Designing a helical minibinder against a bacterial CBS domain

A tryptophan on a helix near the C-terminus was the landmark of this site on a CBS domain-containing protein from Pseudomonadota. Leucines and a phenylalanine continued the nonpolar surface beside it, with charged residues around the rim. All structures and outcomes here came from prediction, and nothing was measured at the bench.

Target sequence: MNIASIMSRQVTKVDMDTSLGTVKKLFDNQAFHHLLVTDGGRLVGVVSDRDVLKWISPRLDTLAETAKDKNVLRKPVHQIMTRKPVTLSPDDTVETAAERLLSSDISCLPVVEAEDRLVGIVTWKDLLRYFLGAELAAGG

Starting binder sequence: QKSYDDEFEEMAEEMFKDFLRGLLYLRKNMPKNKGSKEEYKKYLRMARKLFKDFAKEFKEFLEEEEEDF

Structure prediction before any mutation:
């Protein structure tokens, strides 16, 4: 079984010039904790909600907020993202994905083809579905 | 809200990762050259037990949250 058959092709991503303010809103309104960062369809990095929180003052949107606190929201995401994230190829095995997931700082693995063209994502939930399907097929 | 969902998600992910760690450990210790059939069958029984235990515990965990299983 290869990654192409289990990956999600609908990938939430942002452009590398997307502001931290926009990225924060995405994390605040969604259940995911990582965003893929792209430049023209090419994967260039990954950012987590915890990465963003390191830059966002707890004073934001309070009476103690300063102009400096608000100006941080204008930073482009490429200034804080993790570059060269661990990835998969569509031809990689599920076992390889499991090994990389366990060693990764994030809960998901981007899937890229030639020249880091982003084609999908594998999350721990995609692997869970695979293993639960394998268990049911083995007869339970 | 987000904090609660984050904790639930983290617990579910860690249960799965513990399962993955166990599975990869068993695979690493599998007979390299298909030695005796007895040793290979023992490995398969251990792996199947690991799957069944995880599936049972994880299903119960998810039923407490959504009752979707």

The 69-residue binder laid its first helix across the target's Trp124, Leu128 and Phe131 and on toward Leu102 and Glu95, while its second helix covered one flank. Each variant was compared with the parent, the best design up to that point. Swaps always refer to the binder.

The first variant was F16M+K17V. The binder's Phe16 had rested against the target's Trp124, Leu127, Leu128 and Phe131, and its Lys17 against Leu101 and Leu102. The pair was predicted to be strongly deleterious, and the binder could no longer be placed reliably. Methionine lacks a flat ring, and valine is short and a poor helix former, so either could have loosened the fit.

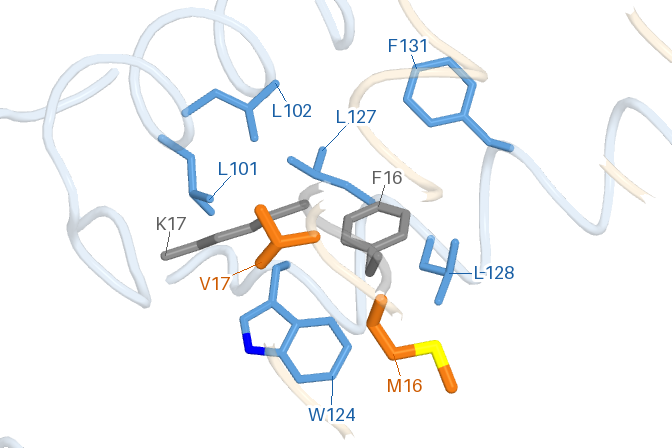
F16M+K17V near the target's Leu101, Leu102, Trp124 and Phe131, with old side chains gray, new ones orange and target residues blue. The close-ups each come from a single predicted structure, whose polar contacts are dashed; only those that persist from model to model count as bonds in the text.

K17D+F19R+R21L+F51V changed Lys17 and Arg21, which both touched the target's Leu102, and Phe19 and Phe51, which both touched its Phe131. The modelled interaction got much weaker, with no dependable binding position. Aspartate probably brought charge too close to the leucines, and two rings were removed from around Phe131.

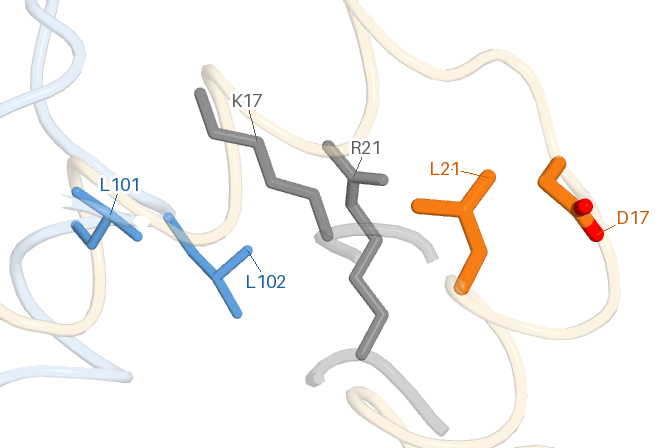
K17D and R21L beside the target's Leu101 and Leu102, with the variant laid onto the parent's pose.

In E13D+L20M+F54M+F58L, the binder's Glu13 had hydrogen-bonded to the target's Ser107 and leaned on Trp124. Leu20 had sat among Ala98, Leu102 and Phe131, and both phenylalanines had covered Leu128. A large predicted loss followed, and the docking became uncertain. Though conservative on paper, these swaps may have shortened the reach to Ser107 and thinned the cover over Leu128.

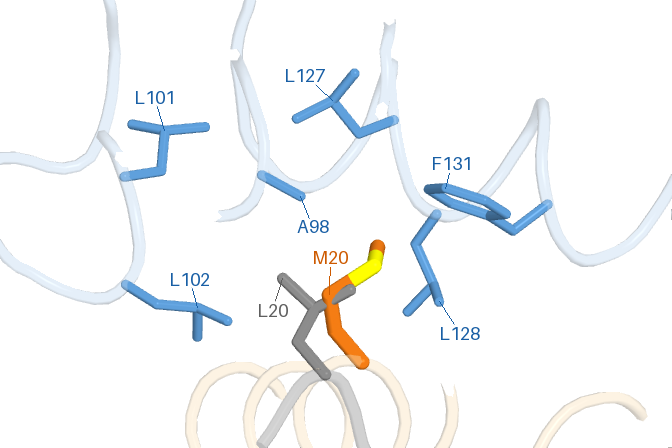
L20M among the target's Ala98, Leu102 and Phe131.

L20F+F69L put a ring in place of that same Leu20 and changed the binder's last residue, which had no lasting contact. This was predicted to be severely damaging, and no trustworthy complex emerged. Position 20 was the likelier cause, since the space beside the target's Ala98 may have been too tight for phenylalanine.

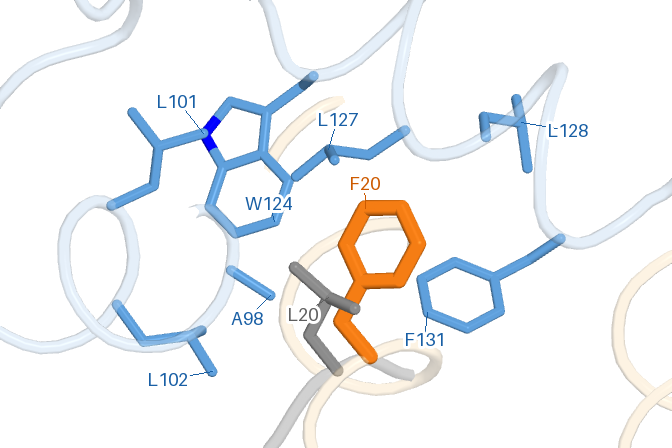
L20F with the target's Ala98, Leu102 and Phe131.

E9Q+F16W+R21V+K52N altered Glu9, which had formed a salt bridge with the target's Lys125, along with the central Phe16 and Arg21 on Leu102. Lys52 had only grazed the target's Glu135 and Gly140. The modelled interaction weakened sharply and lost its defined geometry. Glutamine gave up the charge pairing, and tryptophan may have overfilled the space at 16.

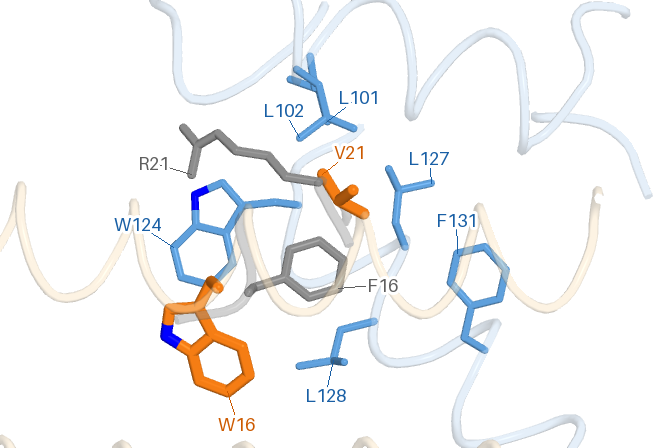
F16W and R21V near the target's Leu102, Trp124 and Phe131.

Next came E9D+M15L+R27Q+D68A. Glu9 had paired with the target's Lys125 and Arg27 had lain against its Glu95, whereas Met15 and Asp68 made no steady contact. The set was predicted to be deleterious, leaving the binder's position in doubt. Removing a positive charge beside Glu95 was one plausible cause, though the swaps could not be separated.

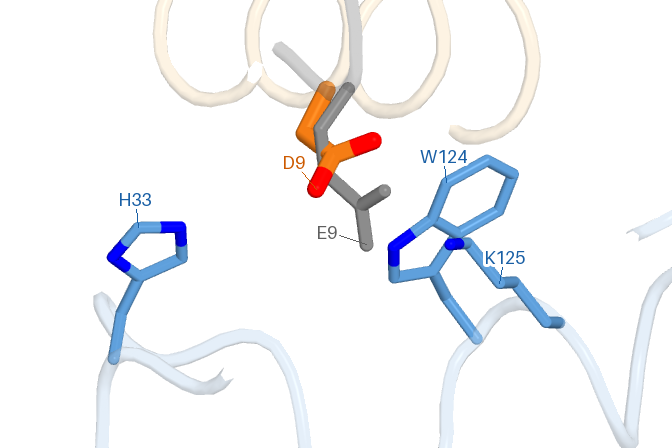
E9D near the target's His33, Trp124 and Lys125.

E13L+K17F+L20I+L23I ran along one face of the first helix, replacing the side chains that met the target's Ser107, Leu101, Ala98 and Phe131, respectively. The result was a predicted loss, without a convincing placement. Leucine could not keep the hydrogen bond to Ser107, and isoleucine, branching close to the backbone, may have fitted less well than the leucines it replaced.

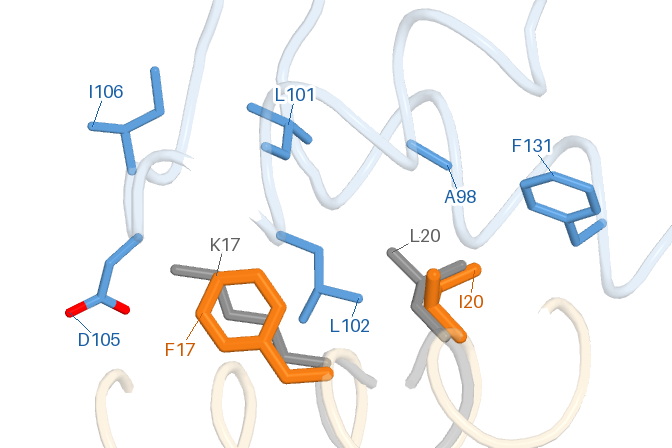
K17F and L20I facing the target's Ala98, Leu101, Leu102 and Phe131.

F16L+L20S+K52E+F69L changed both binder residues at the middle of the nonpolar patch, Phe16 and Leu20, plus the peripheral Lys52 and Phe69. It was predicted to be highly damaging, and the complex was poorly defined. A smaller side chain at 16 and a small polar one at 20 would presumably have left the target's Leu102 and Phe131 underpacked.

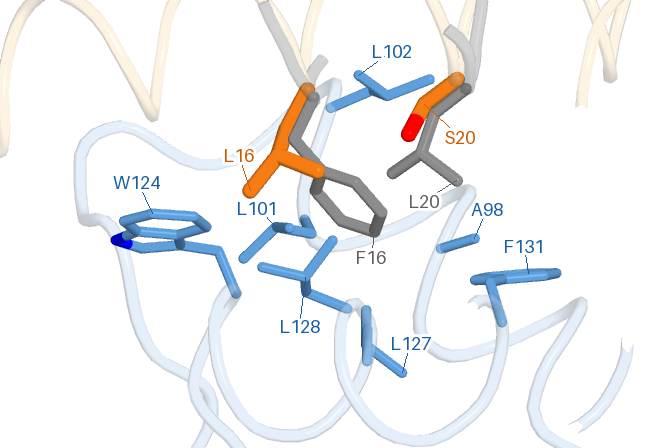
F16L and L20S near the target's Leu102, Trp124 and Phe131, with the variant overlaid on the parent's pose.

With K17W+F19L, the contacts at stake were those of Lys17 on the target's Leu101 and Leu102 and of Phe19 on its Phe131. The modelled interaction became far weaker, and the binder found no clear seat. Lysine can lay its carbon chain over leucines while keeping its charge in water, which a rigid indole may not have reproduced. Losing the ring at 19 could also have mattered.

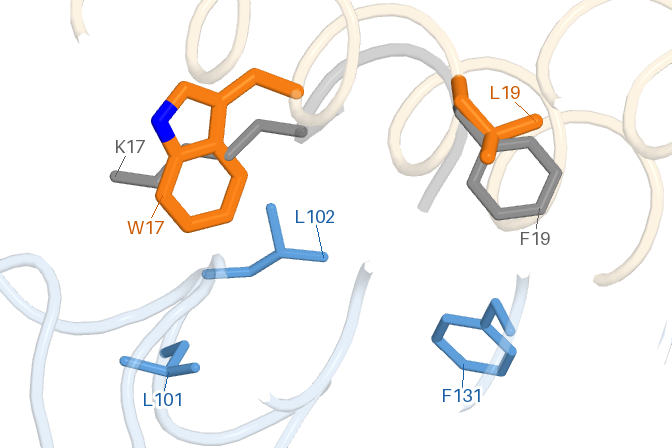
K17W and F19L beside the target's Leu101, Leu102 and Phe131.

A12I+L24R enlarged Ala12, which just brushed the target's Trp124, and replaced Leu24, which lay against its Glu99. The prediction was a loss, with no reliable arrangement of the chains. Arginine beside a glutamate looked reasonable, but any attraction may have been outweighed by lost leucine packing or by crowding at Trp124.

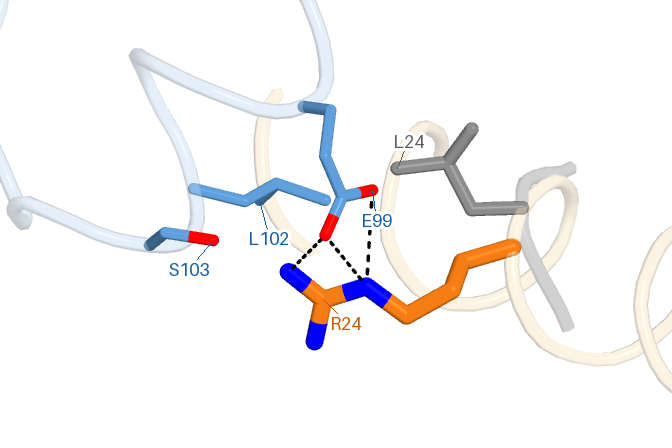
L24R near the target's Glu99, Leu102 and Ser103.

In M11I+F19Y+P31K+F51L, Met11 and Pro31 had no steady hold on the target. Phe19 had touched its Phe131, and Phe51 both Phe131 and Glu135. The combination was predicted to be beneficial and became the parent. Tyr19 kept a ring against Phe131, Leu51 contacted Glu135, Lys31 came just within reach of Glu95, and Ile11 stayed out of the interface. Replacing proline may have steadied the first helix while adding positive charge near an acidic rim, but no swap could be credited alone.

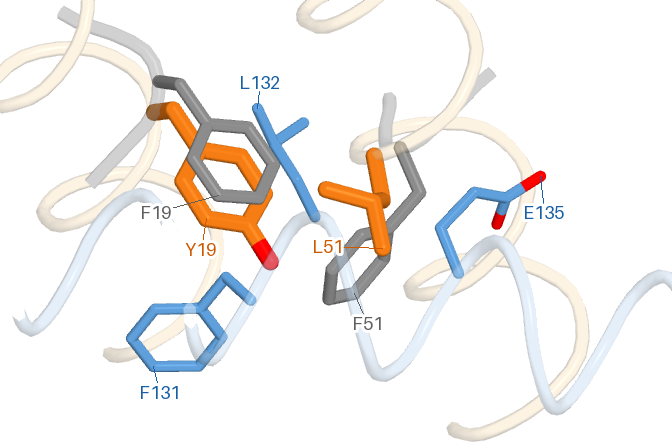
F51L and F19Y around the target's Phe131, Leu132 and Glu135.

K17E+L23A+R27F+L51A was made on this new parent, where Arg27 formed a salt bridge with the target's Glu95. Lys17 lay on Leu101 and Leu102, Leu23 on Phe131 and Leu51 on Glu135. The variant was predicted to be strongly deleterious, and its docking was unresolved. The alanines stripped away packing surface and phenylalanine could not form the salt bridge, so several causes were plausible.

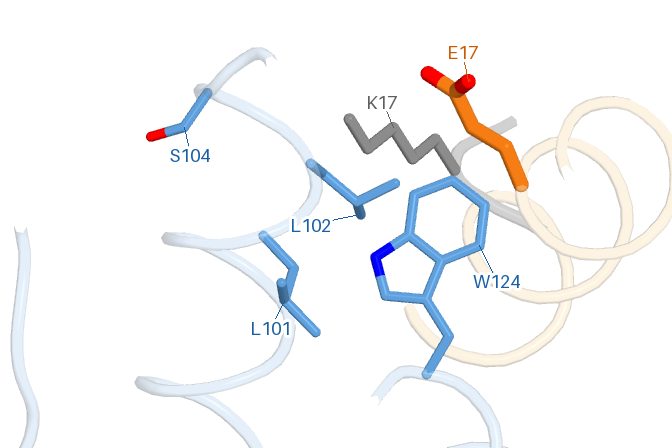
K17E among the target's Leu101, Leu102, Ser104 and Trp124.

F16L+A55V returned to Phe16, in its cluster with the target's Trp124 and Phe131, and changed Ala55, which lightly touched Leu132. A large predicted loss resulted, again without a credible placement. Both variants with leucine at 16 had now fared badly, suggesting that nonpolar character alone was insufficient there, although valine at 55 might also have disturbed the second helix.

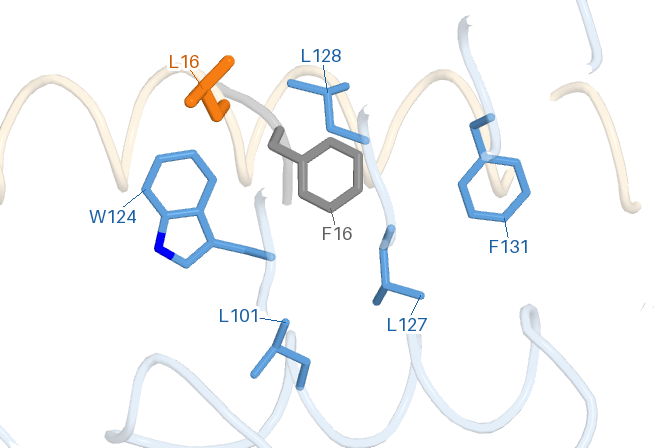
F16L with the target's Trp124, Leu127, Leu128 and Phe131.

E9D+F16W+Y19F+F54Y touched the salt bridge to the target's Lys125, the central Phe16, Tyr19 on Phe131, and Phe54, which now lay on Leu128 and Leu132. The modelled interaction got far weaker and its geometry uncertain. Every ring stayed aromatic, so the trouble may have been extra bulk at 16 or a hydroxyl pushed against leucines at 54.

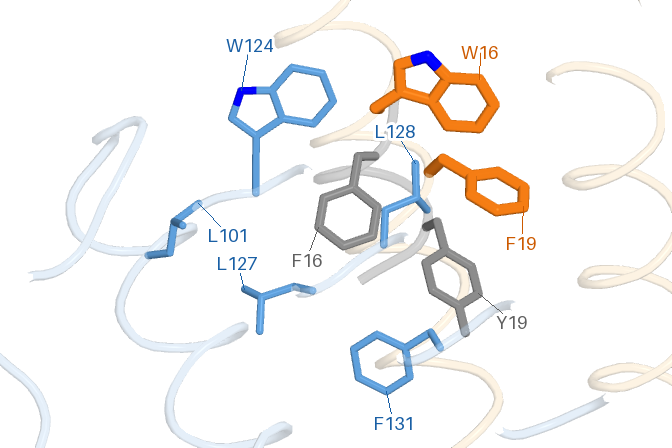
F16W and Y19F near the target's Trp124, Leu128 and Phe131.

E9D+L23W shortened the acid paired with the target's Lys125 and enlarged Leu23, whose only partner had been Phe131. This was predicted to be highly advantageous, and the variant took over as parent. Asp9 kept the salt bridge, while Trp23 reached the target's Val94 and Glu95 as well as Phe131. The binder's Glu13 also gained a hydrogen bond to Trp124. The indole probably covered surface that leucine had left open, though the aspartate may have contributed. Its presence in two earlier losses had evidently not made E9D harmful in every setting.

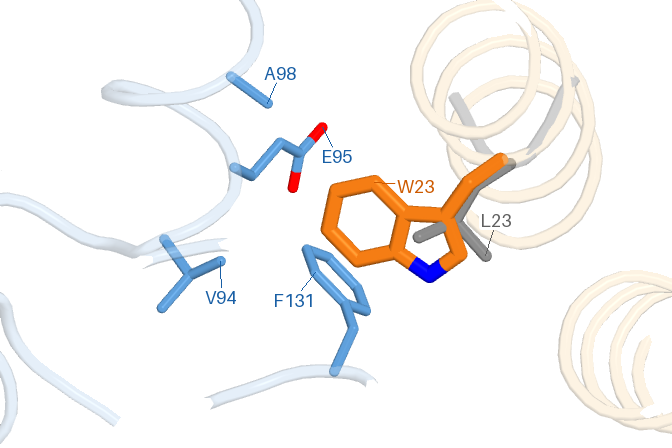
L23W among the target's Val94, Glu95, Ala98 and Phe131.

D9G+A12I+Y19F+F58Y altered Asp9 at the target's Lys125, Ala12, now resting on Trp124, Tyr19 on Phe131 and Phe58 on Leu128. It was predicted to be very damaging. Gly9 lost the salt bridge and merely grazed Trp124, while the other new side chains kept their partners. The binder shifted, however, parting Lys17 from the target's Leu101, Leu51 from Glu135 and Phe54 from Leu132. The missing charge anchor, or isoleucine wedged against Trp124, may have driven that movement.

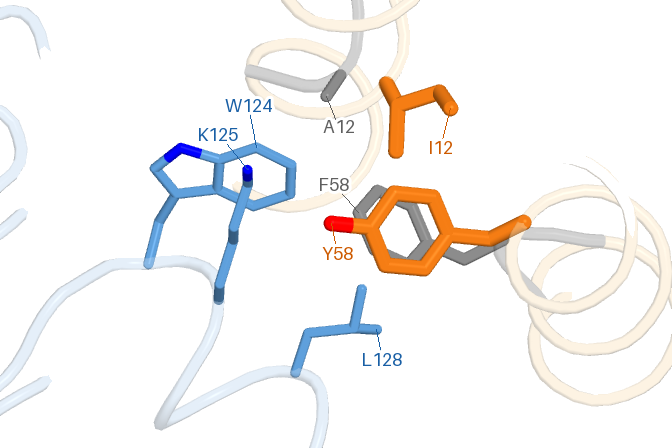
F58Y and A12I near the target's Trp124, Lys125 and Leu128, with the old binder laid onto the new pose.

In D6E+E13V+F16W+L24I, Asp6 had only skimmed the target's His33, and Glu13 had hydrogen-bonded to Ser107 and Trp124. Phe16 had filled the central patch, and Leu24 had met Glu95, Ala98 and Glu99. The modelled interaction was much weaker, with no assured position for the binder. Valine could make neither hydrogen bond, and tryptophan at 16 again accompanied a large loss.

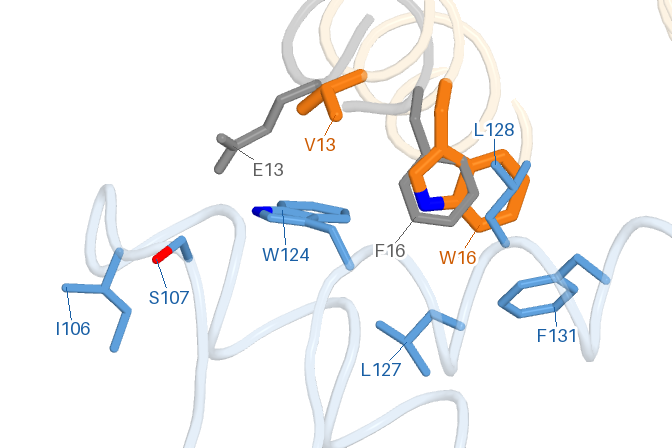
F16W and E13V beside the target's Ser107, Trp124, Leu128 and Phe131.

The best design overall was the E9D+L23W variant, which also carried M11I+F19Y+P31K+F51L. Its interface was modelled with confidence, and its predicted binding was far better than that of the starting design.

Final binder sequence: QKSYDDEFDEIAEEMFKDYLRGWLYLRKNMKKNKGSKEEYKKYLRMARKLLKDFAKEFKEFLEEEEEDF

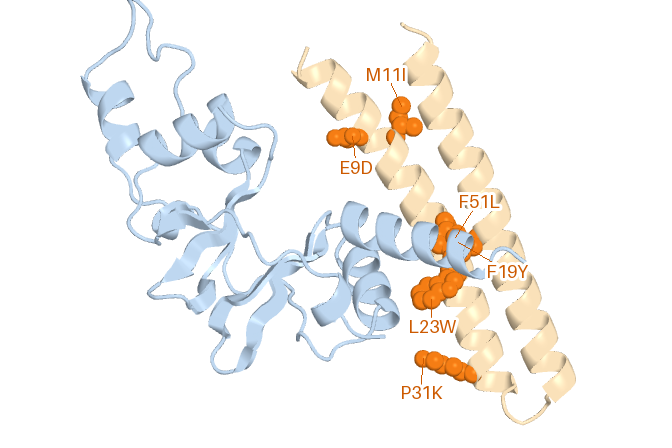
The whole final complex, with the target pale blue, the binder pale orange and side chains that differ from the start as orange spheres.

For this target, the predictions favored a closely fitted nonpolar centre. The binder's Phe16 sat against the target's Trp124, Leu127, Leu128 and Phe131, and its Leu20 against Ala98, Leu102 and Phe131. Every variant that changed either was a predicted loss, though always with other swaps present. The room to grow appeared to be at 23, where tryptophan extended toward Val94. Around these, the predictions favored a ring at 19, tyrosine in the best design, leucines at 24 and 51, and phenylalanines at 54 and 58 over the target's Leu128.

At the rim, they favored an acid at 9 for the target's Lys125, glutamate at 13 for Ser107 and Trp124, and the long chains of Lys17 and Arg21 across Leu102. In the final model, the binder's Arg27 and Lys31 both formed salt bridges with the target's Glu95. The changes to avoid, as far as combined swaps could show, were resizing 16 or 20, enlarging Ala12 against Trp124, putting short, acidic or aromatic side chains at 17, and giving up the polar anchors at 9, 13 and 27.